# Substitutions in a minibinder against an SRPBCC family protein

The binder covers a surface made mostly of β-strands, rich in arginine and lysine and dotted with hydrophobic side chains. That surface belongs to an SRPBCC family protein from Parenemella sanctibonifatiensis, of which the sequence here may be a single domain.

Target sequence: MLRGGLPRYDYDELVTFLGRRPNVLAWAHGAEAVRGQSGDPVLAVGGKGAMWLKRGGEWSELPWSEIERGFWDAERSRLRWELPSGEKDRIVLTEPGRMPVHFRERVQSSVRVRRELDLPTGEKILITARQDLRPGGTVVWRRKMTRGPGWTEKALALVDDEIARLKIEHDIS

Starting binder, 66 residues: MTEEELLKAAIFAFLAELARQYFFEADDDFIMGQLRRQFPDIDKEFLYEVDDDYWDNDDNFIIVEV

Here is the predicted structure of the unmutated complex.
Amino acid sequence: MLRGGLPRYDYDELVTFLGRRPNVLAWAHGAEAVRGQSGDPVLAVGGKGAMWLKRGGEWSELPWSEIERGFWDAERSRLRWELPSGEKDRIVLTEPGRMPVHFRERVQSSVRVRRELDLPTGEKILITARQDLRPGGTVVWRRKMTRGPGWTEKALALVDDEIARLKIEHDIS
Amino acid sequence: MTEEELLKAAIFAFLAELARQYFFEADDDFIMGQLRRQFPDIDKEFLYEVDDDYWDNDDNFIIVEV
Repeated sequence: MLRGGLPRYDYDELVTFLGRRPNVLAWAHGAEAVRGQSGDPVLAVGGKGAMWLKRGGEWSELPWSEIERGFWDAERSRLRWELPSGEKDRIVLTEPGRMPVHFRERVQSSVRVRRELDLPTGEKILITARQDLRPGGTVVWRRKMTRGPGWTEKALALVDDEIARLKIEHDIS
Repeated sequence: MTEEELLKAAIFAFLAELARQYFFEADDDFIMGQLRRQFPDIDKEFLYEVDDDYWDNDDNFIIVEV
């Protein structure tokens, strides 16, 4: 069933937002993560290609491939994530259900290539290729680097060469 | 600087060291385990709060689309 047990009213709103009928694979009620008080209600919905959040009466779409890293803290019932921009976000899930497992599995499934390298000077880099899991989605290559003086033009050129090699090795453009 | 502020700074420094050593490999359970081992006498709720503050202000990495 496409609705996945999500209440009909919420599903119909999500359909209006997306302009299509998504297959809901997980969902959970939650709240904004606020110290010392109950936060405003949040609804988190997981599909194949994206997570959808209803906050303050407004829906948003977050493709799994745009989650640089995510964490589930069972003790605090808290989901948190970082975007490639460095922007960070979090919510509490009051009845988590399958949502934490679904979140982790989907973010992991979006990673097609992962290559870690070290510079001789101690700086580190992670090269990733993330598959947008929505229909017609493309692959985005990113590099995540520690700060440091070792990121010379020569070092960056070697990283670019490694990315080119990985694209050939994994048959990705 | 208060004793609490000094403790927070020490925890931040330790977390920055972990981030450099364990690059992407660490999850929340691992980080908390390391914190509790390094600061065994510190209340875990305080450690949680400091970890949250660190995470919110973490800019140890640069991410670039290629």

All structures and binding changes come from a computational model's assessment of predicted interfaces, and none is measured. Each variant is made from and compared with the reference, the best design so far. Substitutions are always in the binder.

## W55F

Q: What does a smaller aromatic residue do in the third helix?

A: With W55F, predicted affinity rises. The tryptophan lies against target R80, W81, K88 and R90. Phenylalanine keeps these contacts and adds target F71, which suggests that the compact ring fits better among the long side chains. This variant becomes the reference.

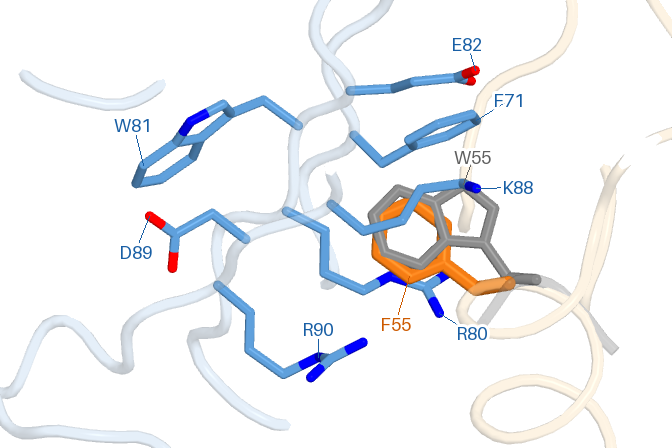
W55F near target F71, R80, W81, K88 and R90, with the old side chain gray, the new one orange and target residues blue. The close-ups each come from a single predicted structure, whose polar contacts are dashed; the discussion ignores those that don't recur across predictions.

## D58Q and F61V

Q: How do these two substitutions in the loop after the third helix fare?

A: Computed binding goes down with D58Q and F61V, and both are dropped. Glutamine loses the aspartate's salt bridge to target R69 and backbone hydrogen bond to K88. Valine still touches target K144 and T146, but not M145. Either the lost charge or the smaller side chain could be responsible.

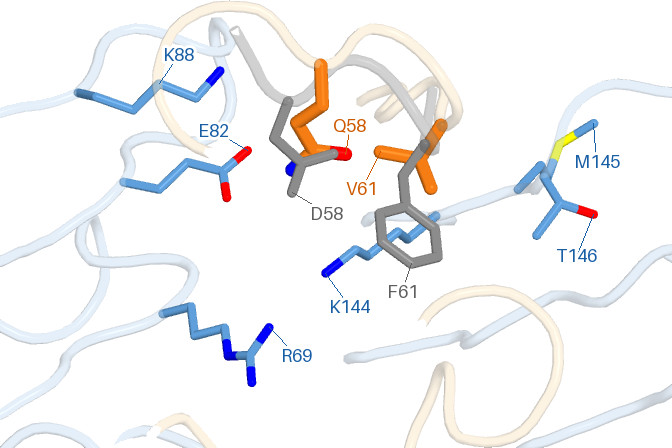
D58Q and F61V near target R69, K88, K144, M145 and T146.

## F23P

Q: What follows from proline in the loop after the first helix?

A: F23P leaves predicted affinity about the same, so the reference stays. Phenylalanine touches target K124, I125, L126 and K144, while proline keeps only K124. Binder F24 picks up target K124 and I125, possibly compensating.

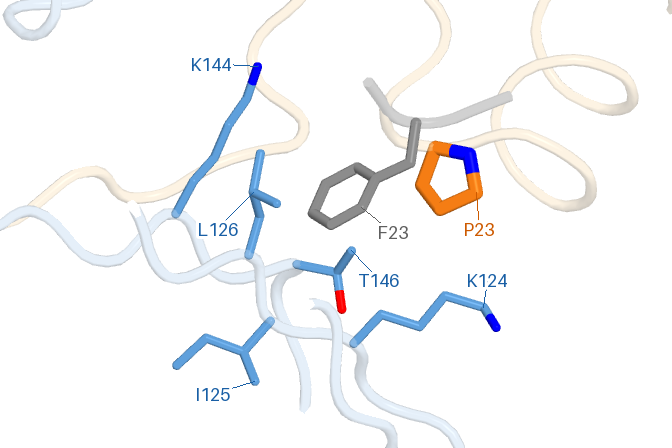
F23P near target K124, I125, L126 and K144.

## Y48F and I63T

Q: What happens when the third helix loses a hydroxyl and the last strand gains one?

A: Y48F with I63T is far less likely to bind, by the model, and is discarded. No reliable pose emerges. In the reference, Y48 hydrogen-bonds to target E75, and I63 rests against target E68, P84, R142 and K144. Phenylalanine has no hydroxyl to offer and threonine has less nonpolar surface, so either may contribute.

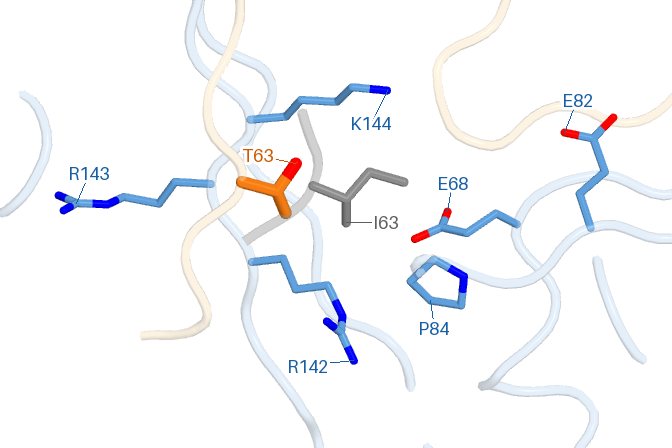
I63T near target E68, P84, R142 and K144.

## F23L and F55I

Q: Can aliphatic side chains replace a loop ring and a helix ring?

A: F23L and F55I are predicted to impair binding severely, and neither is kept. The model cannot place this binder with confidence. Position 23 has already tolerated losing its ring, so suspicion falls on position 55, where isoleucine may fill the space by target F71 and R80 poorly. Neither substitution is tested alone.

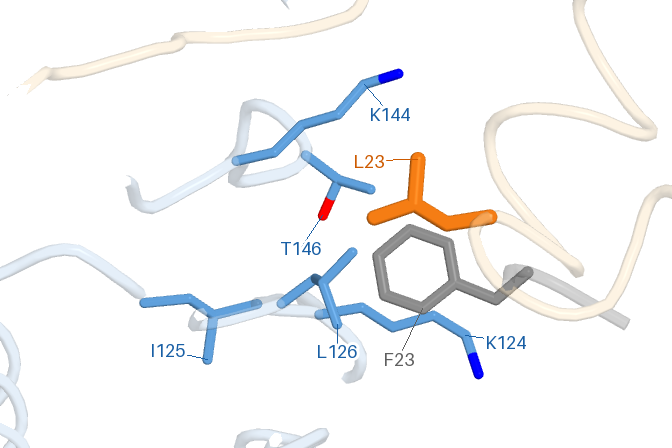
F23L near target K124, I125, L126 and K144.

## R20I and F24D

Q: What comes of making the first helix more hydrophobic and the following loop acidic?

A: Together, R20I and F24D raise computed binding and give the new reference. R20 only grazes the target, whereas isoleucine rests on target T146. Position 24 trades contact with target L126 and K144 for a salt bridge to R69, despite nearing the acidic E82. Less positive charge plausibly suits this basic surface, and both substitutions supply that.

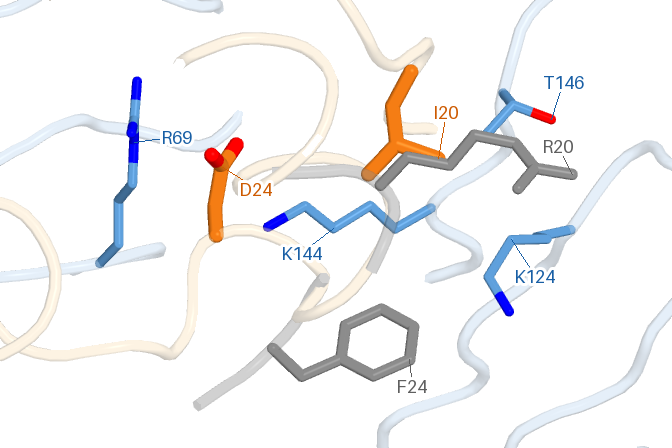
R20I and F24D near target R69, K124, K144 and T146, with the old binder laid onto the new pose.

## D28Y and Y48E

Q: What if the second helix gains a tyrosine and the third trades one for an acid?

A: Predicted affinity falls sharply with D28Y and Y48E, so the reference stands. There is no trustworthy pose to inspect. Tyrosine cannot make D28's salt bridge to target R80, and glutamate at 48 would put a negative charge near target E75, the tyrosine's former hydrogen-bond partner. Either could explain the fall.

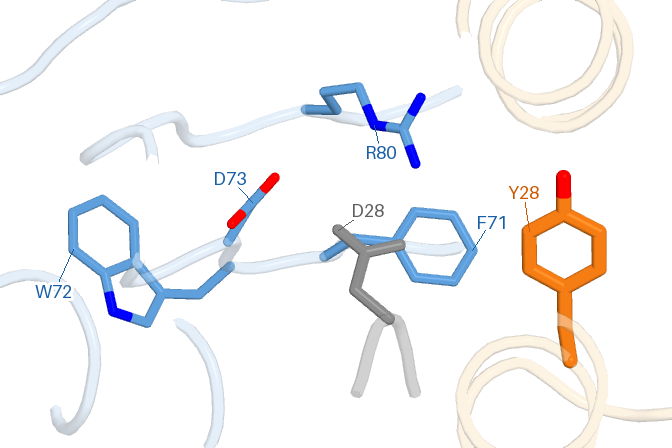
D28Y near target F71, W72, D73 and R80, with the variant laid onto the earlier design's pose.

## F23P and E25F

Q: How does the loop proline fare alongside phenylalanine in the first strand?

A: F23P with E25F is predicted to improve binding greatly, and both are carried forward. E25's salt bridge to target R114 gives way to a ring nestled against target G70, F71, W72, F103 and R104. Proline sits on target R114 and L126. Binder D24 leaves target R69, pairs its backbone with G70 and forms salt bridges to R114 and R130.

Burying the ring probably matters, since F23P alone changed little in an earlier reference. E25F is never tested alone, however, and proline may help shape the loop.

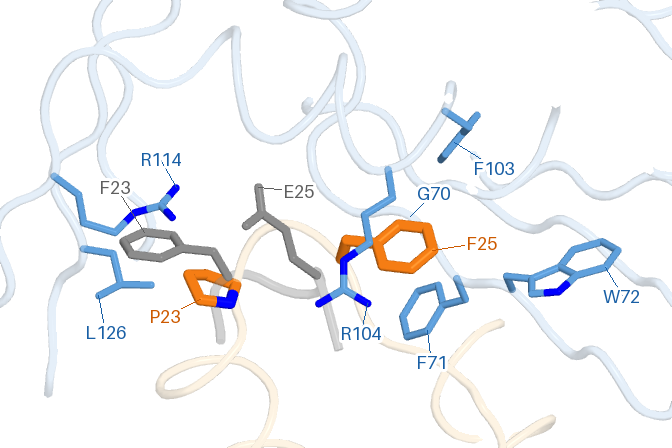
F23P and E25F near target W72, F103, R104, R114 and L126, with the old binder laid onto the new pose.

## A26I

Q: What does a branched side chain do in the first strand?

A: A26I sends computed binding far down and is not kept. Alanine touches target F71 and makes backbone hydrogen bonds to G70 and W72. Isoleucine keeps the F71 and G70 contacts but loses the bond to W72. Its bulk may disturb the strand pairing, although the contacts alone do not establish the cause.

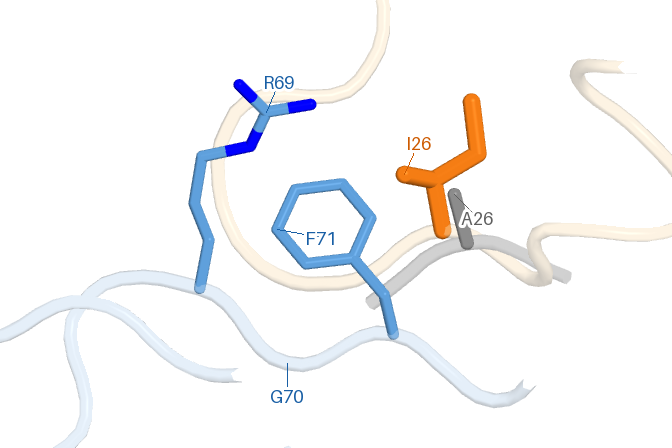
A26I near target R69, G70 and F71.

## D24E

Q: Does it matter if the loop's acid is one carbon longer?

A: D24E makes the binder much less likely to bind, by the model, so aspartate stays. Glutamate retains the backbone bond to target G70 and the salt bridge to R114, and it touches V111, but it loses R130. The longer side chain may position its charge less well here.

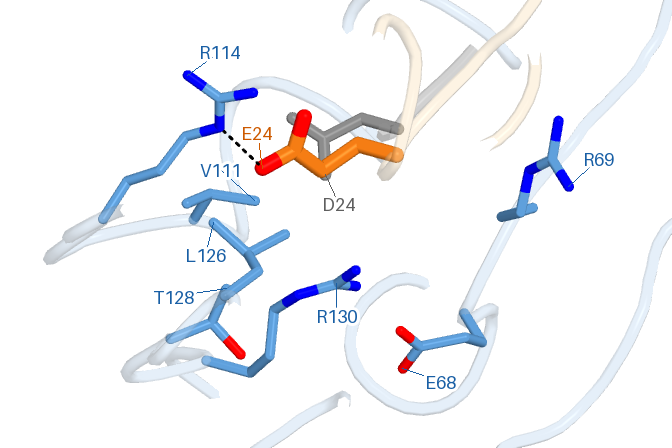
D24E near target V111, R114 and R130.

## A26L and K44Y

Q: What is the effect of leucine in the first strand and tyrosine in the third helix?

A: With A26L and K44Y, predicted affinity drops steeply, and the pair is set aside. The model finds no convincing pose. K44 only brushes target E75, while A26 pairs closely with the target's strand. Crowding at 26 would fit the isoleucine result, but K44Y cannot be excluded.

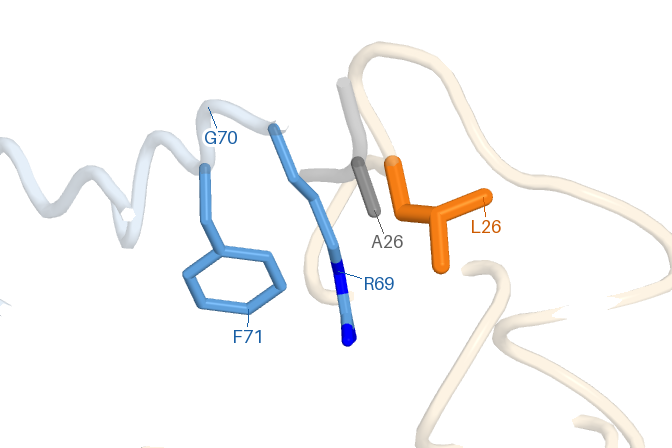
A26L near target R69, G70 and F71.

## D24I and A26I

Q: What happens with isoleucine in both the loop and the first strand?

A: D24I with A26I leaves computed binding roughly level, and the reference is unchanged. I24 gives up the salt bridges to target R114 and R130 but lies against V107, Q108 and V111. I26 keeps its backbone bonds to target G70 and W72.

Because A26I alone does so poorly, D24I appears to offset it, perhaps through the new nonpolar contact. Charge at 24 is thus dispensable in this combination, and the lost R130 bridge is unlikely to be the whole explanation for D24E.

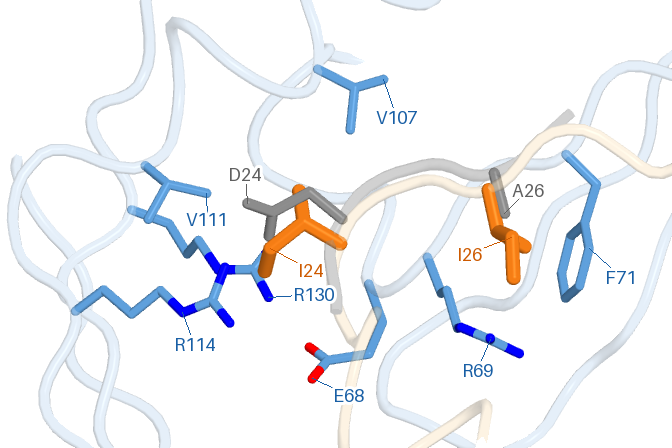
D24I and A26I near target F71, V107, V111, R114 and R130.

## A26I and D58S

Q: How does the strand isoleucine fare with serine in the loop after the third helix?

A: A26I with D58S is predicted to weaken binding greatly and is rejected. Serine hydrogen-bonds to target K88, which the aspartate hardly reaches, while binder N57 loses its bond to that residue. The result resembles A26I alone, yet here I26 keeps its backbone bond to target W72. Losing that bond therefore cannot fully explain the isoleucine's cost.

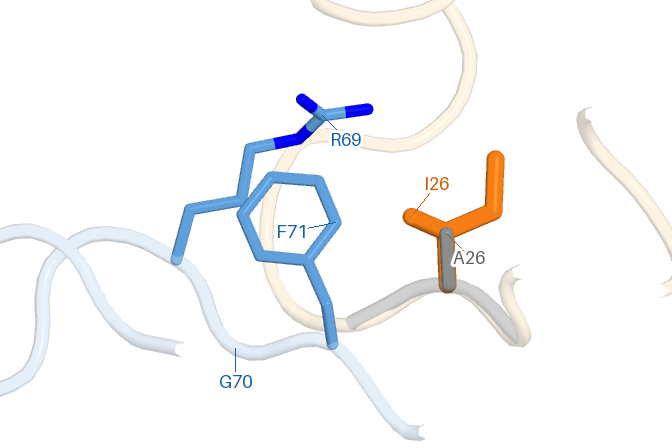
A26I near target R69, G70 and F71.

## I63V and V64E

Q: What do a smaller hydrophobic residue and an acid do in the last strand?

A: Predicted affinity falls with I63V and V64E, so neither is adopted. Valine touches the same target residues as isoleucine: E68, P84, R142 and K144. Glutamate keeps the backbone bond to target R143 and adds a salt bridge to it. These contacts do not explain the decline, though looser packing or glutamate's weaker preference for strands might.

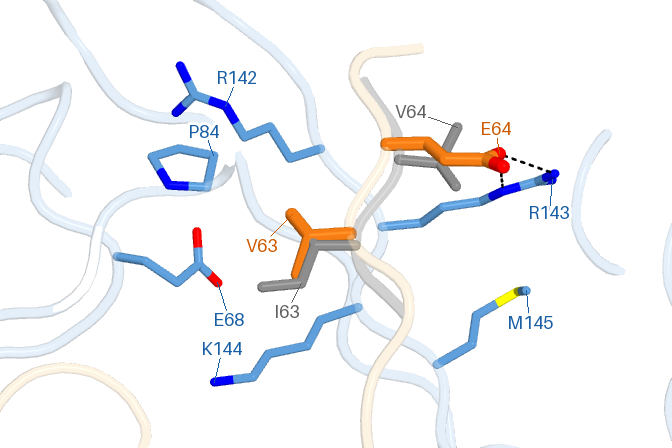
I63V and V64E near target E68, P84, R142, R143 and K144.

## Y22R and V64A

Q: What results from arginine in the first loop and alanine in the last strand?

A: The model finds Y22R with V64A far less likely to bind, and the reference holds. The pose is too uncertain to read. Y22 and V64 make backbone hydrogen bonds to target R69 and R143, respectively. Arginine might be repelled by the basic surface, and alanine might support the strand less well.

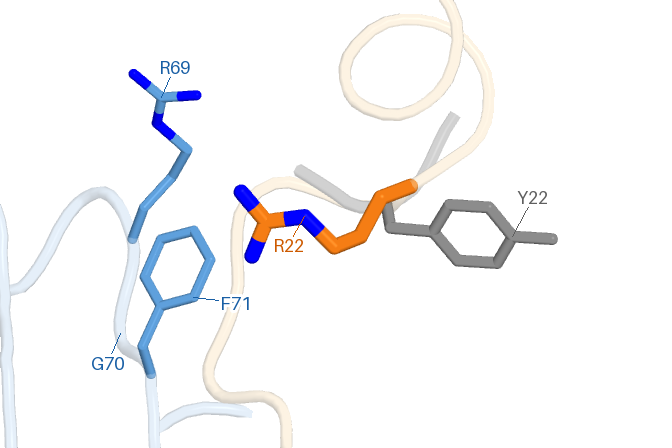
Y22R near target R69, G70 and F71.

## A19W and D24I

Q: How does the loop isoleucine fare with tryptophan in the first helix?

A: Computed binding goes down heavily with A19W and D24I, and both are left behind. A19 scarcely meets the target, whereas tryptophan reaches target F71 and has a backbone hydrogen bond to R69. I24 again exchanges its salt bridges for contact with target Q108 and V111. D24I is tolerated alongside A26I, which casts suspicion on the bulky tryptophan without isolating it.

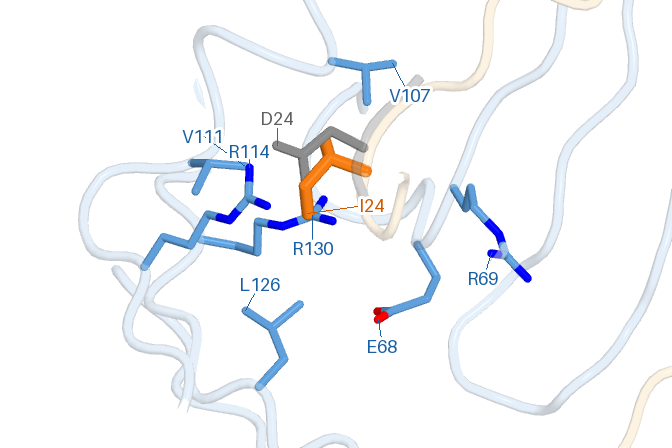
D24I near target V107, V111, R114 and R130.

## What the predictions favor

The best design carries R20I, F23P, F24D, E25F and W55F. Its modelled interface is confident, and it is predicted to bind far better than the start.

Final binder: MTEEELLKAAIFAFLAELAIQYPDFADDDFIMGQLRRQFPDIDKEFLYEVDDDYFDNDDNFIIVEV

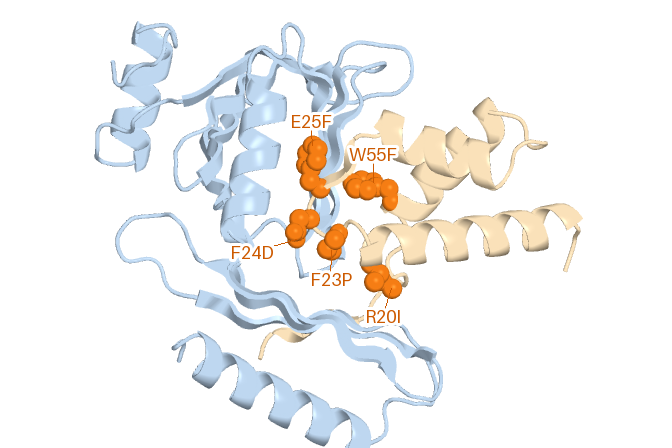
The final complex, with the target pale blue, the binder pale orange and side chains that differ from the start as orange spheres.

The predictions favor backbone pairing at two sites: binder residues 24 to 28 with target G70 and W72, and binder residues 62 to 66 with target W141, R143 and M145. The first works best with phenylalanine at 25, against target W72 and F103, following proline at 23, and with a small alanine at 26. At the second, isoleucine at 63 and valine at 64 remain preferred.

Phenylalanine suits position 55, among target F71, R80 and K88. Aspartate at 24 meets target R114 and R130, while acids at 28, 51, 52 and 56 complement target R78, R80 and R90. Y48 is worth retaining for its bond to target E75, though it is never changed alone.

The predictions argue against glutamate at 24 and against bulk at 26, unless it is offset as with D24I. Less certainly, they disfavor isoleucine at 55 and tryptophan at 19. An added salt bridge or hydrogen bond does not by itself ensure higher predicted affinity.